Side-chain replacements in an antibody Fv modelled against a Pseudomonas N-acetyltransferase

The target was an N-acetyltransferase from Pseudomonas, with the sequence MPIDPAALAISDEWERCPYPWRAVPEWKLKDPKGLDLALWHAQELCGLCYATPRRSRLRIKIILLEGQPTGTHPLKGLVAPLMLMAVRVYAQLLRCKVIQIERPEPGVVNYYQALGFEFDTAGCLVISADRF

The starting Fv, numbered sequentially along each chain, was VH: EVKLHQSGAELVNPGASVKISCKAPGYDDDYDYFEWVKQRPGHGLEWIGEIDINLEYANYNEKFKDKATFTADTSSNTAYMQLSSLTSDDSAVYYCAKENIQYWGQGTTVTVSS VL: DIELTQSPSSMYASLGERVTITCKASQDIGKRLNWFQQKPGKSPKTLIYHANKLADGVPSRFSGSGSGQDYSLIISSLEFEDMGIYYCLQYVQLPFTFGGGTKLELK

Predicted starting complex, target first:
């Protein structure tokens, strides 16, 4: 479930450039309450997520969320829902009120809006952590 | 509302470096990025890059990756931009901004003497 | 990179005139576009965020419209204080990019 060195090595072979997964261990050292998730099906890495609570404890921010880029992995279509469920449970444990995506990829905006996310005034997608 | 305070104007020699600060006192940490923007007279606005001050992670416009270096002091909510190897093309007003460039600092004028 | 093309690059307009400034993106930006006004010697001031949302303290004569690739800033009745340069910005993907600006001058 955590992002370990094996997950990081596999993620190096994923889509280049937009996701600095190798930075997550350093970020976690600075914020021990950061949530680092690897989603596995058997021996296959299907997705990665990193989320951190804000210092105010009112928001938890999804920093990175990426599914395996191939269209054939066992959990295709399930990575984001499963990761969001885990982030929601963690947000509730921390008593955060809002789940925030600051930099949503354009191709997934409609998907998150269908889950109930809405843009705030700064251009982030947000949803209440109390319910989905 | 975010209020941004930048360091003062700089007059520098060619080949030198300059470091510009941007502070957001009373900062709400819901939005982590400080954005940096260059404006030369008659040349419009160019995005230089950004830094997430809580993660201390920077994204650079490729045009500026060898010119600008971003750092931050998270405890003081202050972002820094260092410009190196200054030339006359670096003479500009430099802005910091927040919340996907909704709130602007007052600007810092850098003049590289010829 | 996403290119933003503003039109016109400059214009003259009379007081009370309806002014329209356009910004065309090289690809769909999903309304993640801001409009700014800049007066000489001043920082840019945000007028419109998220394509059509009026920023706090901005007069209601300003409005924004558009979707996809095509966006407009509208001043319903031009006032003297509206002179300056207007810019659009996309924040959908890095690098963030600005339009080339539209200089608005009194006729």
């Amino acid at each position: 479930m955590p992002i370990d060195p094996a997950a990081l090595a596999i993620s190096d072979e994923w889509e280049r450039c937009p996701y600095p997964w190798r930075a997550v261990p350093e970020w976690k050292l600075k914020d021990p309450k950061g949530l680092d998730l690897a989603l596995w099906h058997a021996q296959e890495l299907c997705g990665l997520c990193y989320a951190t609570p804000r210092r105010s404890r009112l928001r938890i921010k999804i920093i990175l969320l990426e599914g395996q880029p191939t269209g054939t992995h066992p959990l295709k279509g399930l990575v984001a829902p499963l990761m969001l469920m885990a982030v929601r449970v963690y947000a509730q444990l921390l008593r955060c009120k809002v789940i925030q995506i600051e930099r949503p990829e354009p191709g997934v905006v409609n998907y998150y809006q269908a889950l109930g996310f809405e843009f705030d005034t700064a251009g982030c997608l947000v949803i209440s952590a109390d319910r989905f | 509302e975010v209020k941004l305070h930048q360091s003062g104007a700089e007059l520098v020699n060619p080949g030198a470096s300059v470091k510009i600060s941007c502070k957001a006192p009373g900062y709400d940490d819901d939005y982590d990025y400080f954005e940096w923007v260059k404006q030369r007279p008659g040349h419009g606005l160019e995005w230089i890059g950004e830094i997430d001050i809580n993660l201390e992670y920077a994204n650079y416009n490729e045009k500026f990756k060898d010119k600008a270096t971003f750092t931050a002091d998270t405890s003081s909510n202050t972002a820094y931009m260092q410009l190196s190897s200054l030339t006359s093309d670096d003479s500009a007003v430099y802005y910091c901004a927040k919340e996907n460039i909704q709130y602007w600092g007052q600007g810092t004028t850098v003049t590289v003497s010829s | 990179d996403i290119e933003l093309t503003q039109s016109p690059s400059s214009m003259y307009a009379s007081l009370g005139e309806r002014v329209t400034i356009t910004c065309k993106a090289s690809q769909d930006i999903g309304k993640r576009l801001n409009w700014f006004q800049q007066k000489p010697g001043k920082s840019p001031k945000t007028l419109i965020y998220h394509a059509n949302k009026l920023a706090d303290g901005v007069p209601s004569r300003f409005s924004g419209s558009g979707s996809g690739q095509d966006y407009s800033l509208i001043i319903s009745s031009l006032e003297f204080e509206d002179m300056g340069i207007y810019y659009c910005l996309q924040y959908v993907q890095l690098p963030f990019t600005f339009g080339g600006g539209t200089k608005l001058e009194l006729k």

All structures and binding outcomes described here were computed, not measured.

Taken together, VH Y31T, VH N54Y and VL L94K appeared to disfavor binding in the prediction. VH Y31, in CDR-H1, had hydrogen-bonded to target D120 and rested against A122 and C124, whereas the shorter threonine only grazed target K61. VH Y54 traded a hydrogen bond to target R55 for one to target D31, and VL K94 brought a positive charge near target R103. Lost aromatic contact and repulsion may both have contributed, and the starting design remained the running best.

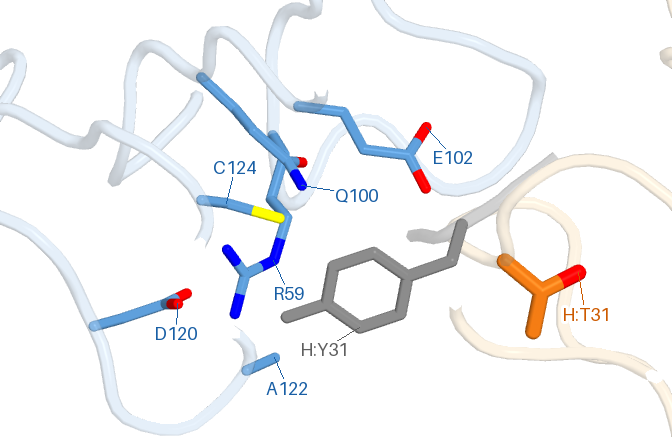
VH Y31T is shown with target D120, A122 and C124, with the old side chain gray, the new one orange and target residues blue. Here and below, any dashes link polar atoms that lie close in one sampled model; only those that persist from model to model count as bonds in the text.

Introduced into the running best, VH D29W, D32Q and E99L produced a large loss in predicted binding. VH D29 had formed a salt bridge with target R55, VH D32 had bridged to target R54 and K61, and VH E99 had touched target A122. The variant could not be placed reliably on the target, so its contacts were unknown, though removing acids from beside a basic surface was a plausible cause.

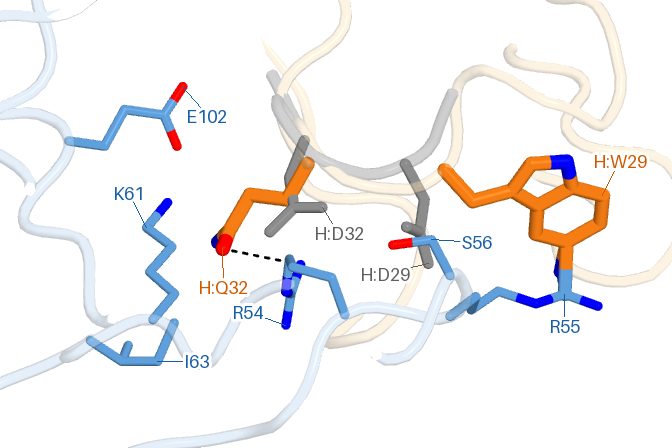
VH D29W and D32Q are shown with target R54, R55 and K61.

What VH Y31V, VL V92W and VL F96L produced was essentially unaltered predicted binding. VH V31 lost the tyrosine's contacts around target D120, and VL L96 scarcely reached target R103, where phenylalanine had rested. The larger VL W92, in CDR-L3, covered target V109 as well as P106. This added nonpolar contact may have offset the losses, but the set was not retained.

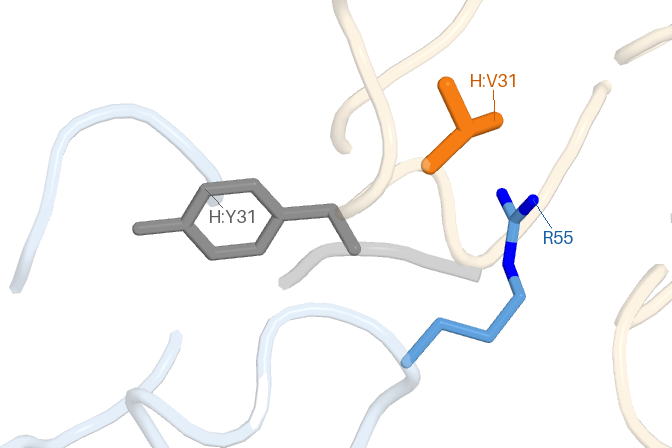
VH Y31V is shown with target R55, with the old binder laid onto the new pose.

Predicted affinity for the variant with VH D32Y, VH L55E and VL Y49G went down. VH Y32 hydrogen-bonded to target R59 but gave up the salt bridges to R54 and K61. VH E55, in CDR-H2, lost the leucine's nonpolar contact with target W27 and had little with I63, while framework residue VL G49 hardly touched target T121. Any of these losses could have mattered.

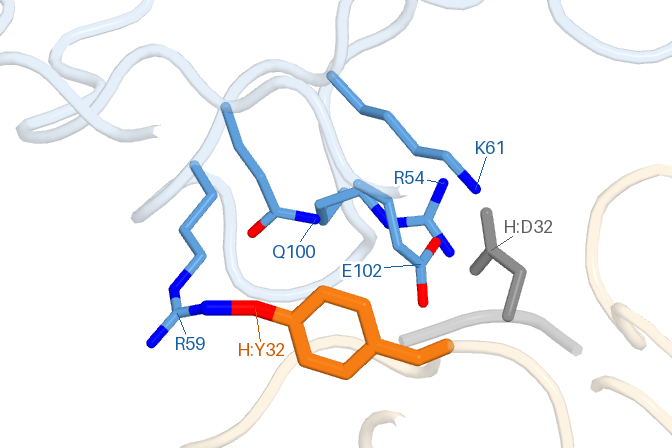
VH D32Y is shown with target R54, R59, K61 and E102.

Here VH D29P, D32P and Y33N, all in CDR-H1, sharply lowered predicted binding. They removed the acids that had paired with target R54, R55 and K61, together with the ring that had lain against target E102 and R103. No dependable bound arrangement emerged, and the loss could not be assigned to one replacement.

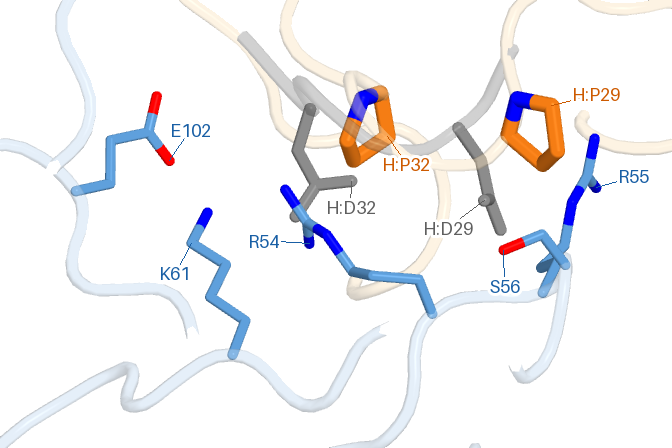
VH D29P and D32P are shown with target R54, R55 and K61.

With VH L55K, VH N100S and VL H50N engineered in, the Fv was predicted to be a largely unchanged partner. VH K55 kept contact with target W27 and I63, presumably through its hydrocarbon stem. VH S100 preserved a hydrogen bond to the backbone of target A122 but lost one to R103, and VL N50 no longer met target F119. The pose shifted, and new backbone hydrogen bonds from CDR-H1 may have compensated. The starting design was kept.

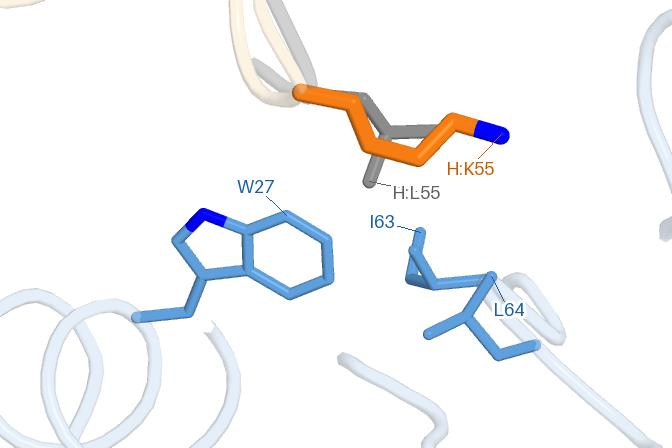
VH L55K is shown with target W27 and I63, with the old binder laid onto the new pose.

As a pair, VH N54D and E99T appeared to favor binding in the model. VH N54 had offered target R55 a hydrogen bond, whereas the similarly sized but charged aspartate formed salt bridges with both R54 and R55. VH T99, in CDR-H3, kept the contact with target A122. Charge complementarity was the likeliest explanation, although neither replacement was tested alone. This variant became the running best.

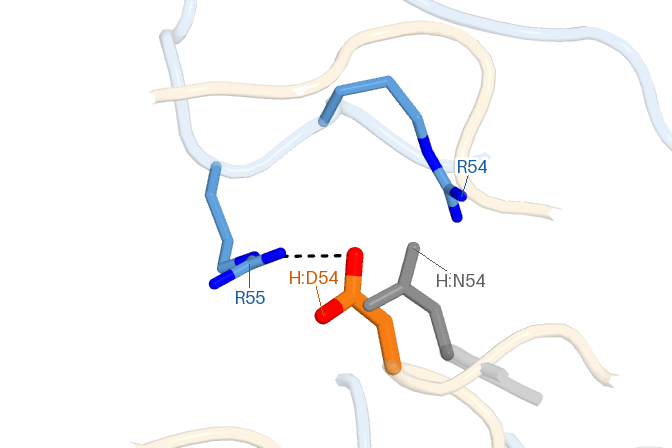
VH N54D is shown with target R54 and R55.

Added to the new running best, VH D32T, VH Y57K and VL Y91N produced a loss in predicted binding. VH T32 exchanged a salt bridge with target R54 for a hydrogen bond to K61. VH K57 still met target W27 but no longer P20, and VL N91 lost the tyrosine's contact with target G123. Removing the two rings probably left these uncharged surfaces less well covered.

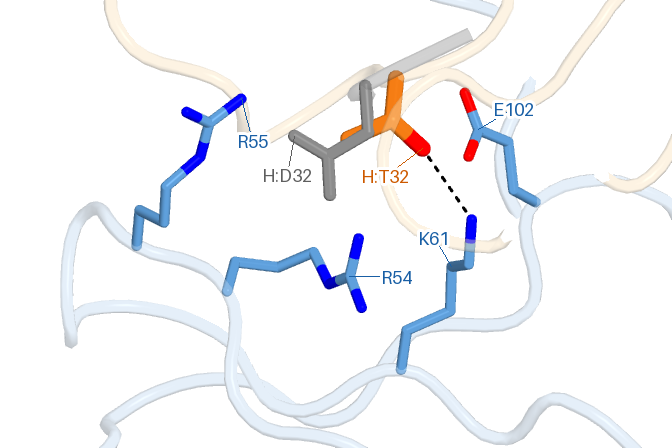
VH D32T is shown with target R54 and K61.

What VH D29P, D32P and Y57F produced was tighter predicted binding. VH D29 had no stable contact in the running best, but proline there lay against target S56 and made a backbone hydrogen bond to K61. VH P32 stayed against target R54 without the salt bridge, and VH F57, lacking the tyrosine hydroxyl, touched target A23 as well as P20 and W27. The same prolines had featured in a large loss, but now VH Y33, D54 and T99 were present. In this setting they may have stiffened the loop in a suitable shape. All three replacements were carried forward.

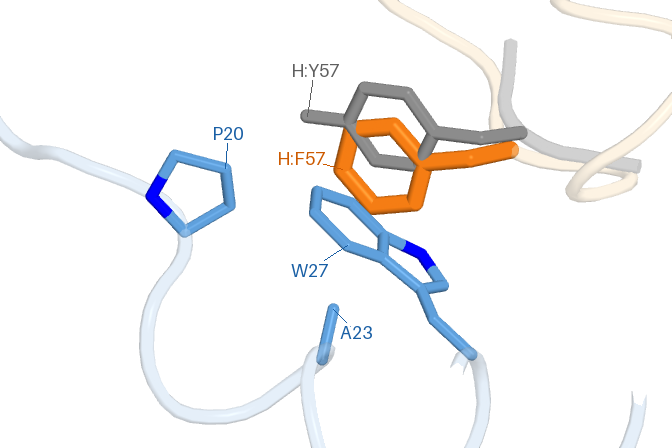
VH Y57F is shown with target P20, A23 and W27.

Predicted affinity for the variant with VH Y33L and VL R32M fell. VH Y33 had hydrogen-bonded to target E102 and lain against R103, and leucine, with neither ring nor hydroxyl, only brushed them. VL M32, in CDR-L1, still touched target P104 but lost the arginine's hydrogen bond to its backbone. Either lost bond might have been responsible.

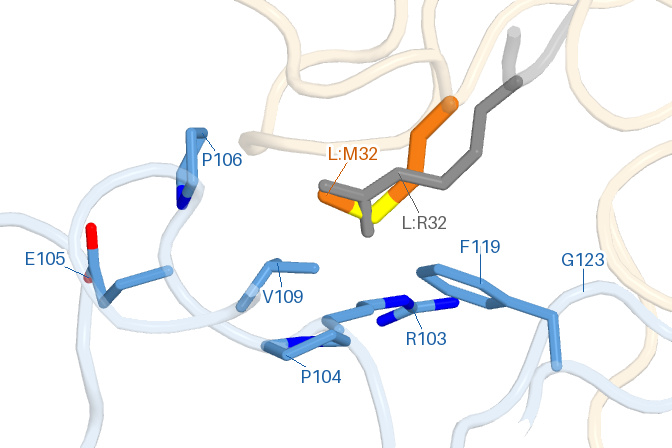
VL R32M is shown with target P104, P106 and F119.

Here VL G30A, R32M and V92A raised predicted binding. The methyl group of VL A30 reached target P106 and V109, where glycine had made no lasting contact. VL M32 now lay against target P106 and F119, and the smaller VL A92 still met P106. Nonpolar side chains apparently suited this hydrophobic patch, although a new salt bridge from VH D30 to target K61 may also have helped. The methionine's presence here pointed to VH Y33L as the likelier cause of the preceding loss. This variant became the running best.

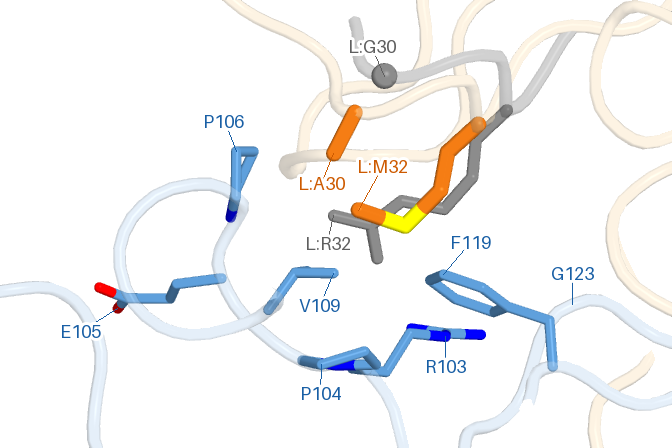
VL R32M and G30A are shown with target P106, V109 and F119.

With VH Y33P and F57Y engineered in, the Fv was expected to be a looser partner. VH Y57 touched target P20, A23 and W27 just as phenylalanine had. Proline at VH 33, however, lost the hydrogen bond to target E102 and most contact with E102 and R103, again suggesting that the tyrosine there mattered.

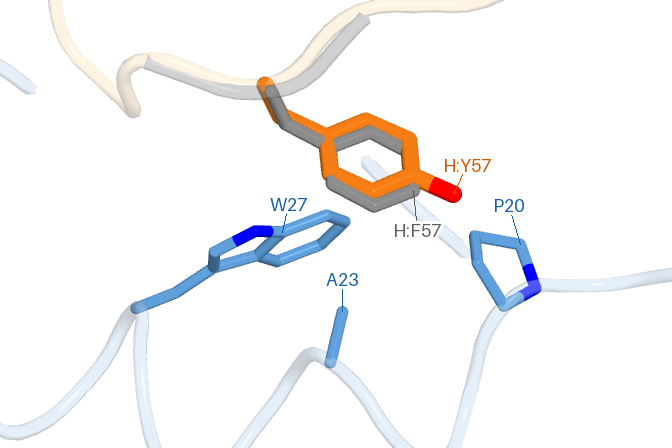
VH F57Y is shown with target P20, A23 and W27.

In combination, VH D54E, VH T99L and VL A30Y appeared to disfavor binding strongly in the prediction. VH E54 kept the salt bridge to target R55, VH L99 still met target A122, and VL Y30 added contact with target F119 and a hydrogen bond to the backbone of P106. These contacts did not explain the result. The larger side chains may have disturbed the fit elsewhere, since VH Y33 lost its hydrogen bond to target E102.

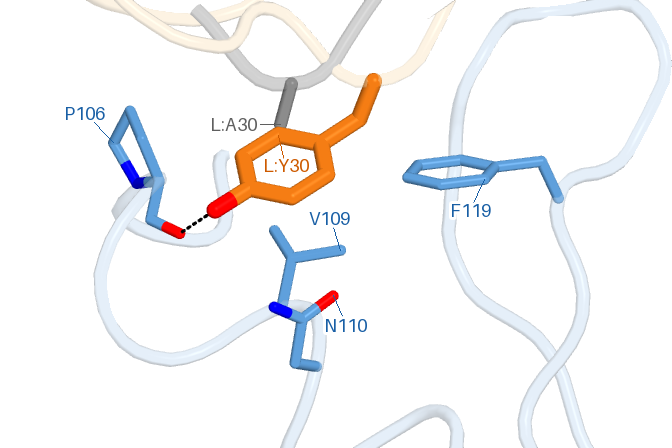
VL A30Y is shown with target P106, V109 and F119.

Placed in the running best, VH L55M and VL Q93Y produced a loss in modelled binding. Methionine kept the leucine's contact with target W27 but not with target D31, while VL Y93 gained a contact with target P106 that glutamine had lacked. The salt bridge from VH D30 to target K61 also disappeared, and these losses may have outweighed the gain.

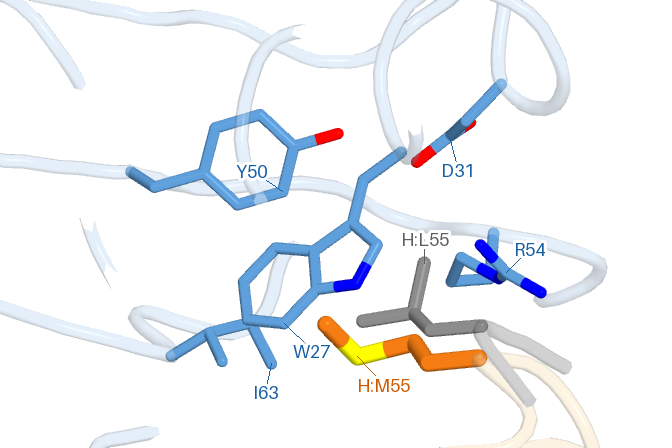
VH L55M is shown with target W27 and D31.

What VH Y27I and P32R produced was much weaker predicted binding. VH Y27 had lain against target R55 and hydrogen-bonded to it, whereas isoleucine made no consistent contact. VH R32 placed a positive charge beside target R54 and K61, and VH D30 lost its bonds to target K61 and Q100. Repulsion probably compounded the loss of the tyrosine.

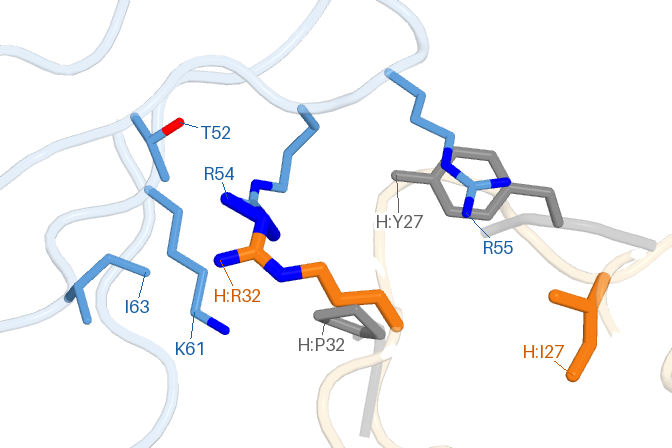
VH P32R and Y27I are shown with target R54, R55 and K61.

Predicted affinity for the variant with VH Y27R, L55A and F57I dropped steeply. VH R27 set a like charge near target R55 in place of the tyrosine's hydrogen bond. VH A55 and I57 both left target W27, and the contacts with target P20, A23 and D31 went too. Repulsion and the uncovering of this nonpolar surface probably both contributed.

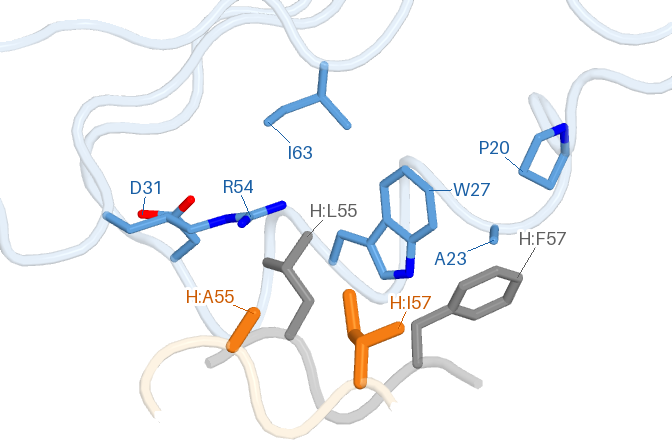
VH L55A and F57I are shown with target P20, A23, W27 and D31.

The best design overall carried VH D29P, D32P, N54D, Y57F and E99T with VL G30A, R32M and V92A. Its predicted binding was far better than that of the starting design, although the modelled interface was only moderately certain. Its sequence was VH: EVKLHQSGAELVNPGASVKISCKAPGYDPDYPYFEWVKQRPGHGLEWIGEIDIDLEFANYNEKFKDKATFTADTSSNTAYMQLSSLTSDDSAVYYCAKTNIQYWGQGTTVTVSS VL: DIELTQSPSSMYASLGERVTITCKASQDIAKMLNWFQQKPGKSPKTLIYHANKLADGVPSRFSGSGSGQDYSLIISSLEFEDMGIYYCLQYAQLPFTFGGGTKLELK

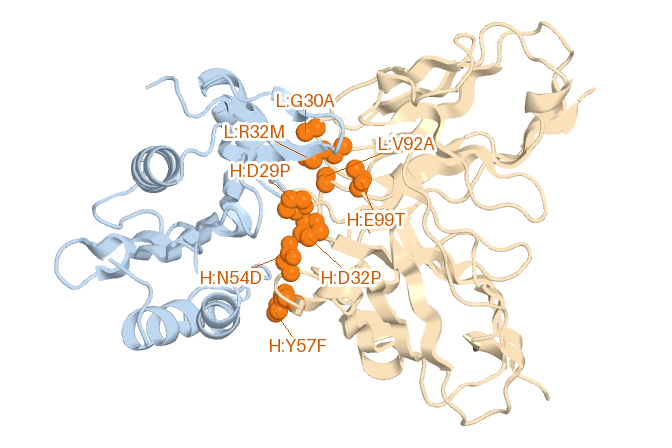
The final complex is shown with the target pale blue, the binder pale orange and the side chains that differ from the start as orange spheres.

Although no replacement was tested alone, the predictions favored acids facing the target's basic residues: VH D30 at R59 and K61, VH D52 and D54 at R54 and R55, VH E35 and E50 at R103, and VH E56 at K30. They favored tyrosine at VH 27 beside target R55, at VH 33 beside target E102 and R103, and less clearly at VH 31 beside target D120. Prolines suited VH 29 and 32 in a design that also held VH Y33 and D54. The target's W27 patch was best matched by leucine at VH 55 and an aromatic ring at VH 57, and its P106, V109 and F119 patch by alanine at VL 30 and 92 with methionine at VL 32. The predictions argued against positive charge at VH 27 or 32, against removing the rings at VH 33 or 57 and, more tentatively, against leucine at VH 99.